User: The site on Gar1, an H/ACA RNA-protein complex protein from Thermogymnomonas acidicola, mixes charged side chains with hydrophobic patches and exposed backbone. How can an antibody Fv satisfy all three?

Target: MLMLEKCEVVSRVGQEIVVRVHNCVKMHARVFDANRREVGRVIRVFGPVASPYALVALNQQADADGLFIRC

Starting Fv: VH: EVQLVESGGGLVQPGGSLRLSCAASGFTFSSHEMNWVRQAPGKGLEWVSYIFPRIPVEYYADSVKGRFTISRDNAKNSLYLQMNSLRAEDTAVYYCARLPFLDPFDPDKYYGAYWGQGTLVTVSS VL: DIVMTQSPLSLPVTPGEPASISCRSSQSLVDSDGNNHLDWYLQKPGQSPQLLIYLASNRYSGVPDRFSGSGSGTDFTLKISRVEAEDVGVYYCMQSYQSTTFGQGTRLEIK

This is the structural model for those sequences.
Amino acid sequence: MLMLEKCEVVSRVGQEIVVRVHNCVKMHARVFDANRREVGRVIRVFGPVASPYALVALNQQADADGLFIRC
Amino acid sequence: EVQLVESGGGLVQPGGSLRLSCAASGFTFSSHEMNWVRQAPGKGLEWVSYIFPRIPVEYYADSVKGRFTISRDNAKNSLYLQMNSLRAEDTAVYYCARLPFLDPFDPDKYYGAYWGQGTLVTVSS
Amino acid sequence: DIVMTQSPLSLPVTPGEPASISCRSSQSLVDSDGNNHLDWYLQKPGQSPQLLIYLASNRYSGVPDRFSGSGSGTDFTLKISRVEAEDVGVYYCMQSYQSTTFGQGTRLEIK
């Protein structure tokens, strides 16, 4: 429960979302909705080490503005 | 049989431009991120850029940011690299590649690597 | 970017003897499921790179069992139990944990 970070969404196409993340976010990290349901996974981390981005793939329908990633 | 075939290399003067193409076959091109990797003569491999298959997001090595543009056409199974403001240090063989990918939703699904033969770009006066 | 450091950069080996190549990353390559996103390639003279080992320790299809990979986190090793003439080339480690970067390469030669 403790290390969930709200996603800052940069872009979305279908079931894929690019979010700005902190350095603590791992490749394949689980992504949750506001009800703490797992709705997706981080499938790629990219960008500068100090300011990384993540590509998230959703396997359930979810609102982009209510997504959280476990650190 | 998977094939990646690069084209468009050649001799160009500093400050010039070239456009590289890569024709893909034998796998579902539209489902995979694609990469350009280069190798200067006698040197090691240097990753250049990749582009995601569905969302229009790409990322570049610092050495080429602002000068190179990766793009893809999923209907034509083709990957492109537009190279502008070329410098002598851009002289290299350029490879089109699908690099390994592990599916986070299915731990038994692993996609291996495929590389083309490369196309030589020479930047020289 | 994640820096990948290989050693040695040049590795002369007598045929039939073992060889060992080290690769170290500037940060951990372990994902949330415990997989290490570290691959090994061989580039034979005049050829494109070919995948040898994926996810640190898995031999890719068609790769002889004299090749093995090990390590976790930031320290990885490729071993060849008995070097053959066909193993000559440059070996690269590559990380795909955050973006993509290659090590400098290790040139393996028969002496």
């Amino acid at each position: 429960m403790l290390m969930l970070e709200k996603c800052e969404v940069v872009s979305r196409v279908g079931q894929e979302i690019v979010v700005r993340v902190h350095n603590c976010v791992k490749m394949h990290a689980r992504v949750f909705d506001a009800n703490r349901r797992e709705v997706g996974r981080v499938i790629r981390v990219f960008g500068p080490v100090a300011s990384p981005y993540a590509l998230v793939a959703l396997n359930q329908q979810a609102d982009a503005d209510g997504l959280f990633i476990r650190c | 049989e998977v094939q990646l075939v690069e084209s468009g290399g050649g001799l160009v003067q500093p400050g010039g431009s070239l456009r590289l193409s890569c024709a893909a076959s034998g796998f579902t091109f539209s489902s995979h991120e694609m990469n350009w990797v280069r190798q200067a003569p006698g040197k090691g491999l240097e990753w250049v850029s990749y582009i995601f298959p569905r969302i229009p997001v790409e990322y570049y090595a610092d050495s080429v940011k602002g000068r190179f543009t990766i793009s893809r056409d999923n209907a034509k199974n083709s990957l492109y690299l537009q190279m502008n403001s070329l410098r002598a240090e851009d002289t290299a063989v350029y490879y089109c590649a699908r690099l390994p990918f592990l599916d986070p939703f299915d731990p038994d699904k692993y996609y291996g690597a495929y590389w083309g033969q490369g196309t030589l770009v020479t930047v020289s006066s | 970017d994640i820096v990948m450091t290989q050693s040695p950069l040049s590795l002369p080996v007598t045929p039939g003897e073992p060889a060992s190549i080290s690769c170290r990353s500037s940060q951990s390559l372990v994902d949330s499921d415990g997989n290490n996103h570290l691959d090994w390639y061989l580039q034979k003279p005049g050829q494109s790179p070919q995948l040898l080992i994926y996810l640190a320790s898995n031999r890719y299809s068609g790769v002889p069992d004299r090749f093995s990979g090990s390590g976790s986190g930031t320290d990885f090793t490729l071993k060849i139990s008995r070097v053959e003439a066909e193993d000559v080339g440059v070996y690269y480690c590559m990380q795909s944990y955050q973006s993509t970067t290659f090590g400098q390469g290790t040139r393996l030669e028969i002496k």

Advisor: It has to balance charge pairing, packing and hydrogen bonding. All structures and binding outcomes here are computed, not measured. Numbering is sequential along each chain, and each mutant is compared with the reference, the best design so far.

User: What does heavy-chain F52Y+F105Y do?

Advisor: Predicted affinity decreases. In CDR-H2, Y52 keeps Gar1 L55 but trades R44 and F46 for I43. In CDR-H3, Y105 hydrogen-bonds to the backbone of Gar1 R41 and A57 but stops packing on A57 and N59. The new bonds apparently don't repay the lost packing.

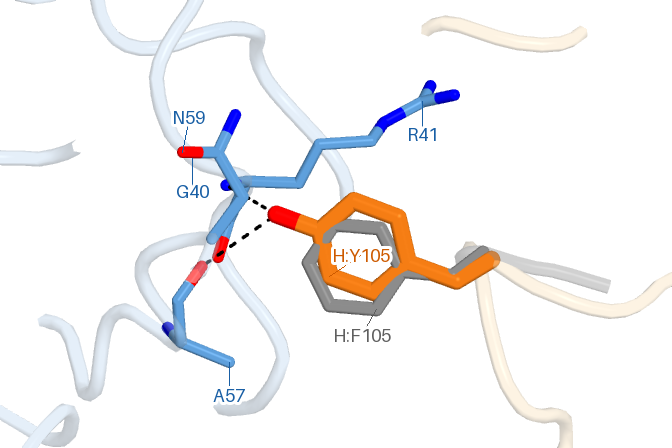
Heavy-chain F105Y beside Gar1 G40, R41, A57 and N59, with the old side chain gray, the new orange and the target blue. Each close-up shows one of several predicted models, with close polar atoms joined by dashes; the text counts only contacts that most of the models share.

User: And heavy-chain L102P + light-chain D31L?

Advisor: Predicted binding is greatly reduced, and the complex cannot be modelled reliably. In the reference, both residues touch Gar1 H28; light-chain D31, in CDR-L1, also hydrogen-bonds to it and packs on M27. Leucine cannot form that bond, and proline may distort CDR-H3, so either could be responsible.

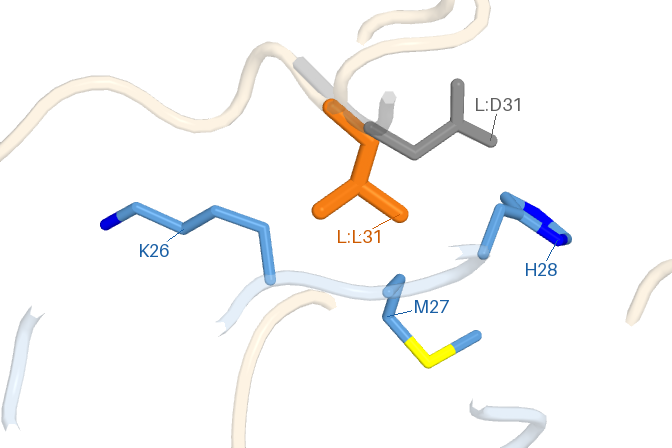
Light-chain D31L with Gar1 K26, M27 and H28.

User: What about heavy-chain F105G?

Advisor: Predicted binding is essentially unchanged. Glycine gives up the ring's packing on Gar1 G40, R41, A57 and N59. The ring seems dispensable, perhaps because heavy-chain F101 now reaches Gar1 I43 and light-chain Q98 reaches V49.

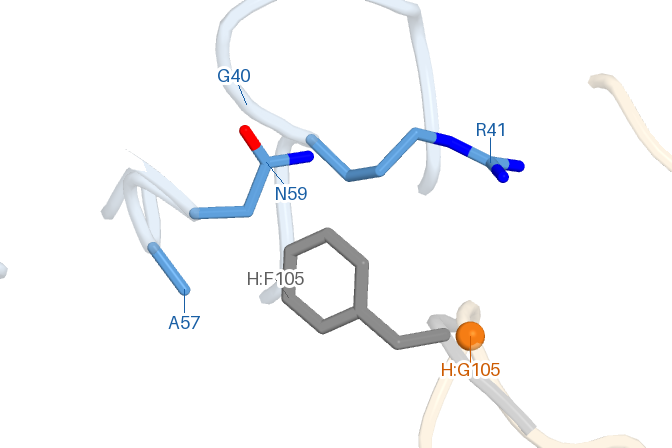
Heavy-chain F105G near Gar1 G40, R41, A57 and N59.

User: How does light-chain D33Y+T100A fare?

Advisor: Its predicted affinity decreases. In CDR-L1, Y33 packs on Gar1 H28 and R41, but only hydrogen-bonds to R41 where aspartate formed a salt bridge. In CDR-L3, A100 loses threonine's hydrogen bond to Gar1 R44. Either loss could matter.

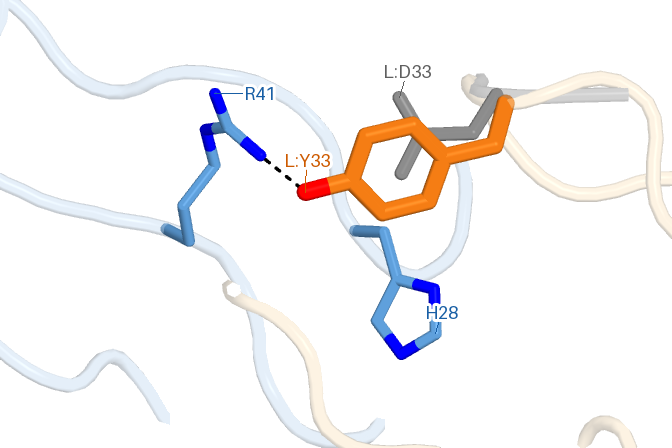
Light-chain D33Y beside Gar1 H28 and R41.

User: And heavy-chain F52Y + light-chain Q98S?

Advisor: Predicted binding is reduced. Heavy-chain Y52 again leaves Gar1 R44 and F46, this time hydrogen-bonding to E16. In CDR-L3, serine loses glutamine's bond to the Gar1 G47 backbone and only grazes V45 and F46. Tyrosine's hydroxyl may pull the ring out of position, though F52Y is not isolated here.

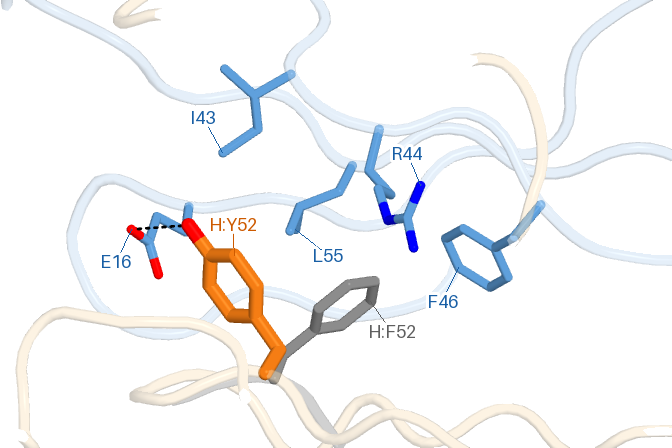
Heavy-chain F52Y among Gar1 E16, I43, R44, F46 and L55.

User: What happens with light-chain S32T+D33E?

Advisor: Predicted affinity holds about level. T32 keeps backbone bonds to Gar1 M27 and H28, loses the one to A29, and packs on K26, H28 and A29. E33 retains the R41 salt bridge and hydrogen-bonds to H28. Preserving the charge probably helps CDR-L1 tolerate the pair.

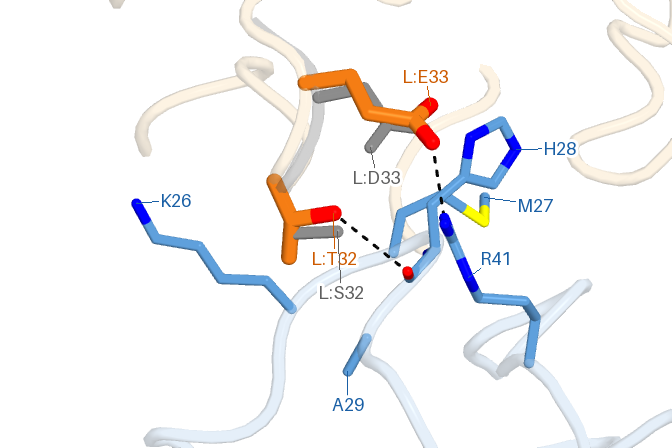
Light-chain S32T+D33E with Gar1 K26, M27, H28, A29 and R41.

User: What about light-chain S99K?

Advisor: This reduces predicted binding. Lysine keeps the backbone bond to Gar1 R44 but loses serine's backbone pairing with V45. Its CDR-L3 neighbours Q98 and T100 lose their hydrogen bonds too. A long, positive side chain probably fits poorly against this arginine-bearing strand.

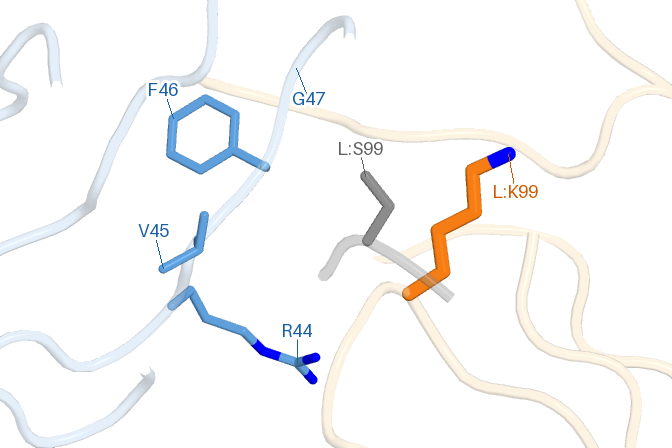
Light-chain S99K alongside Gar1 R44, V45, F46 and G47.

User: And heavy-chain Y50W?

Advisor: Predicted binding stays much the same. The larger CDR-H2 ring still packs on Gar1 R44 and also reaches F46, so there seems to be room, but little reward for filling it.

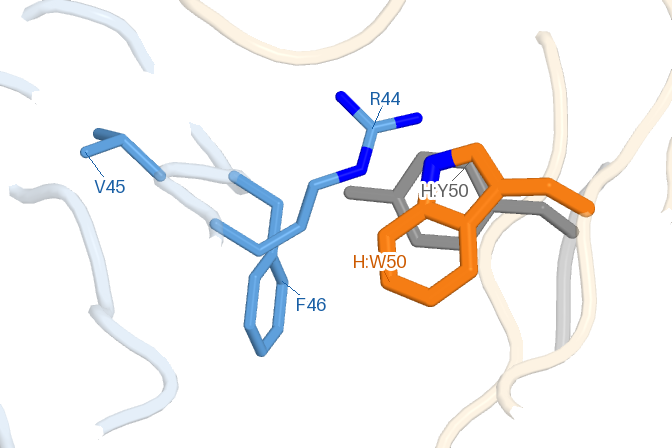
Heavy-chain Y50W near Gar1 R44, V45 and F46.

User: What does heavy-chain L102Y do?

Advisor: It leaves predicted affinity about unchanged. Tyrosine packs on Gar1 H28 as leucine does, suggesting that either bulky side chain serves.

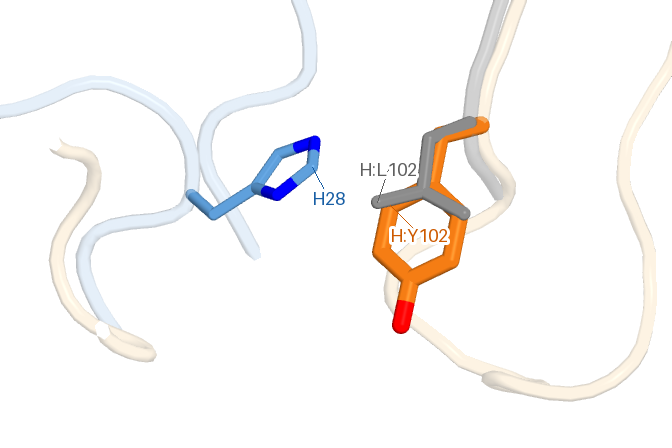
Heavy-chain L102Y beside Gar1 H28.

User: And heavy-chain F105L + light-chain D33E?

Advisor: Predicted binding is effectively unchanged. Heavy-chain L105 keeps Gar1 R41 and A57 but loses G40 and N59. Light-chain E33 preserves the R41 salt bridge and engages H28. This fits the tolerance both positions showed earlier.

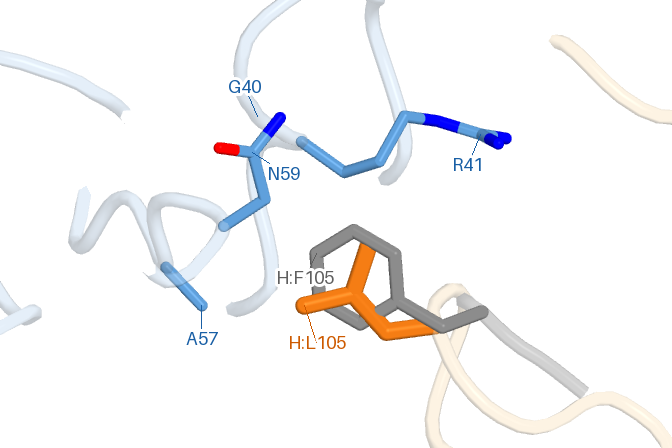
Heavy-chain F105L with Gar1 G40, R41, A57 and N59.

User: How about heavy-chain L102Y + light-chain S99I?

Advisor: Predicted affinity decreases. Heavy-chain Y102 still packs on Gar1 H28 and was neutral alone, which points to S99I. Isoleucine loses the backbone bonds to Gar1 R44 and V45, and light-chain Q98 loses its bond to G47. As with lysine, bulk seems to dislodge the loop.

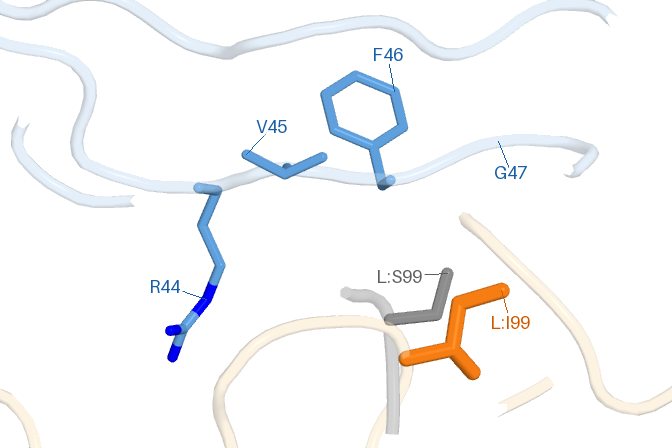
Light-chain S99I alongside Gar1 R44, V45, F46 and G47.

User: What about heavy-chain E33L + light-chain Q98N?

Advisor: Predicted binding is improved, and this mutant becomes the reference. In CDR-H1, leucine gives up the salt bridge to Gar1 R44 but still packs on it, while heavy-chain F101 settles against I43 and R44. Light-chain N98 packs on Gar1 V45 and now F46. Nonpolar packing may outweigh the lost charge pair, but neither edit can take sole credit.

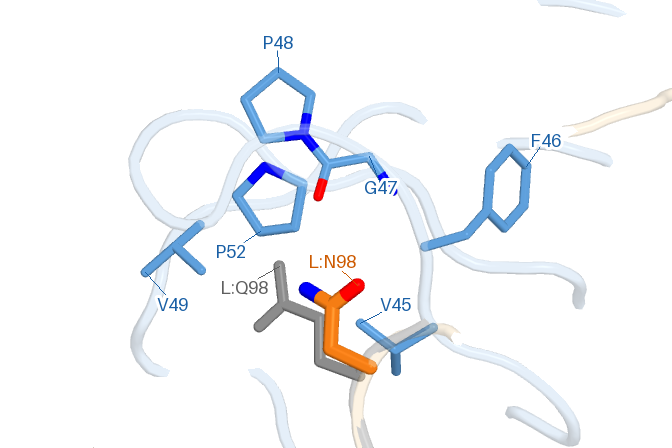
Light-chain Q98N near Gar1 V45, F46, G47 and V49.

User: And light-chain S32D?

Advisor: Predicted affinity increases, so the reference now carries this edit too. Aspartate keeps the backbone pairing with Gar1 M27, replaces a bond to the H28 backbone with packing on H28 and A29, and forms a salt bridge with R70. That charge pair is the likely gain.

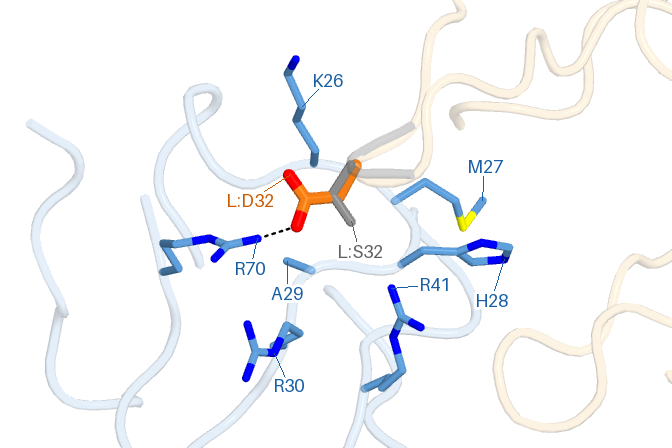
Light-chain S32D with Gar1 M27, H28, A29 and R70.

User: What does heavy-chain Y50I+R54F do?

Advisor: Predicted affinity decreases sharply. Y50 only brushes Gar1 V45 and F46 in this reference, and isoleucine makes no stable contact. Also in CDR-H2, F54 packs on Gar1 E16 but cannot replace arginine's salt bridge. That loss probably contributes, though the edits are not separated.

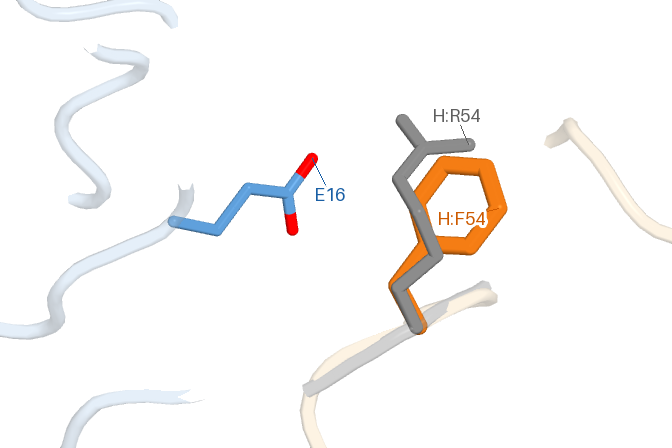
Heavy-chain R54F beside Gar1 E16.

User: And heavy-chain I55E + light-chain D32H?

Advisor: Predicted binding is strongly reduced, with no dependable model of the complex. Heavy-chain I55, in CDR-H2, normally packs on Gar1 S11, R12, V13 and V18, where glutamate would put a charge against valines. Light-chain H32 removes the acid that pairs with Gar1 R70. Both are plausible causes.

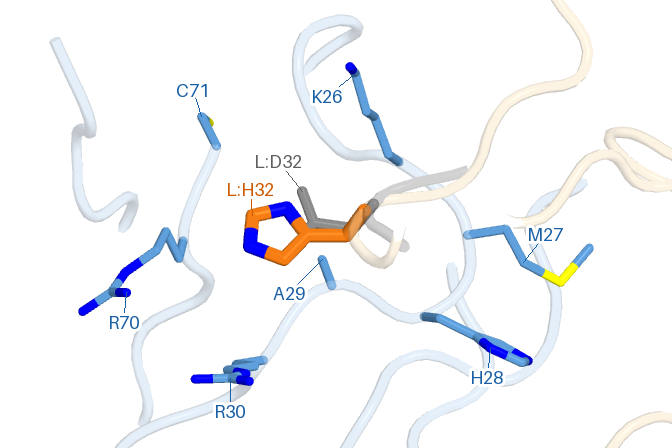
Light-chain D32H near Gar1 M27, H28, A29 and R70.

User: How does heavy-chain F101V + light-chain N98W fare?

Advisor: There is a large decrease in predicted affinity. Light-chain W98 keeps asparagine's contacts, including a bond to the Gar1 G47 backbone, and adds V25, V49 and P52. But heavy-chain V101 leaves Gar1 I43 and scarcely reaches R44, and its CDR-H3 neighbours lose contacts with H28 and R41. The smaller residue may undermine that loop, or tryptophan may shift the interface.

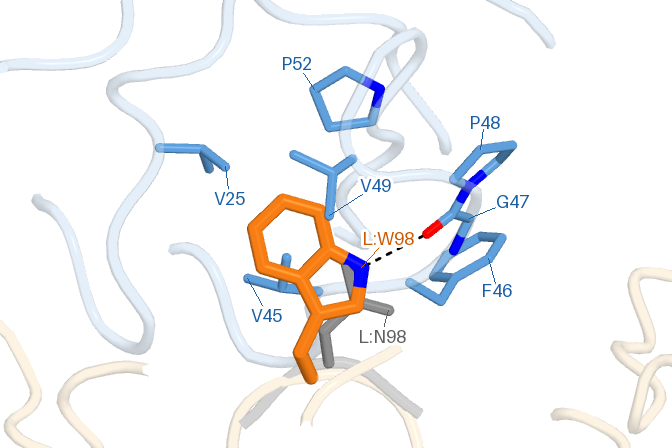
Light-chain N98W among Gar1 V25, V45, F46, G47, V49 and P52.

User: What about heavy-chain P104W + light-chain Q27R?

Advisor: Predicted binding is much reduced. Heavy-chain W104 keeps Gar1 R41 and I43 but loses H28 and the backbone bond to R41, and nearby CDR-H3 contacts disappear. In CDR-L1, R27 packs on Gar1 V49, which glutamine only skims. Proline may hold CDR-H3 in shape, though its role is not isolated.

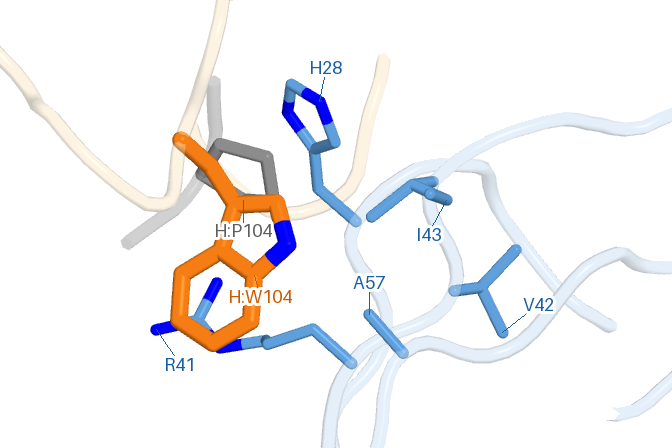
Heavy-chain P104W with Gar1 H28, R41 and I43.

User: And heavy-chain R54V?

Advisor: Predicted affinity decreases. Valine still touches Gar1 E16, but the salt bridge is gone. Together with the phenylalanine mutant, this suggests that packing cannot substitute for the positive charge.

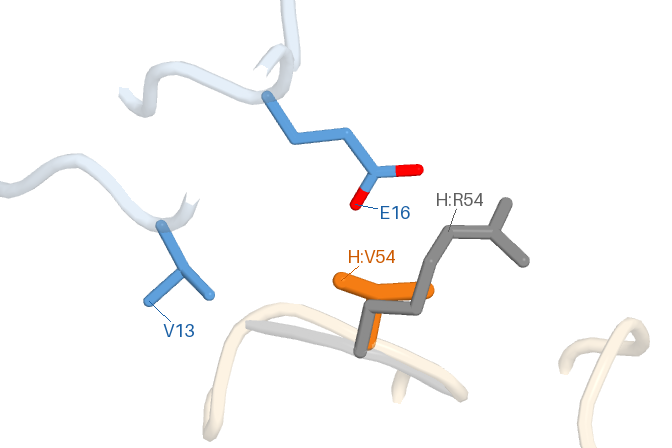
Heavy-chain R54V near Gar1 V13 and E16.

User: Which design is best overall, and what does this target want?

Advisor: The best carries heavy-chain E33L + light-chain S32D+Q98N. Its predicted binding is greatly improved over the start, with a confidently modelled interface.

Final Fv: VH: EVQLVESGGGLVQPGGSLRLSCAASGFTFSSHLMNWVRQAPGKGLEWVSYIFPRIPVEYYADSVKGRFTISRDNAKNSLYLQMNSLRAEDTAVYYCARLPFLDPFDPDKYYGAYWGQGTLVTVSS VL: DIVMTQSPLSLPVTPGEPASISCRSSQSLVDDDGNNHLDWYLQKPGQSPQLLIYLASNRYSGVPDRFSGSGSGTDFTLKISRVEAEDVGVYYCMQSYNSTTFGQGTRLEIK

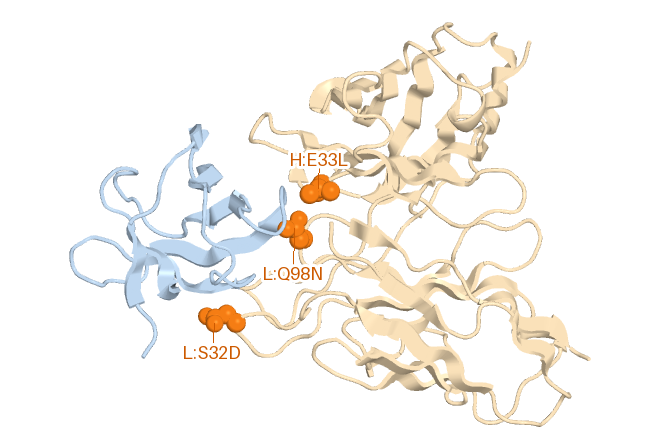
The final complex, with Gar1 pale blue, the Fv pale orange and the side chains that differ from the start as orange spheres.

The predictions favor charge pairs between heavy-chain R54 and Gar1 E16, light-chain D32 and Gar1 R70, and an acid at light-chain 33 and Gar1 R41. They favor a small light-chain S99, whose backbone pairs with Gar1 V45.

With less certainty, since the edits came in pairs, they favor light-chain D31 at Gar1 H28, light-chain N98 at V45 and F46, and nonpolar heavy-chain packing: L33, F52 and F101 around Gar1 R44, I55 on V13 and V18, and P104 on H28, R41 and I43.

Heavy-chain 50, 102 and 105 tolerate some substitutions without predicted gain. The predictions argue against bulk at light-chain 99, removing the charge pairs at Gar1 E16, R41 or R70, and adding a hydroxyl or charge at heavy-chain 52 or 55.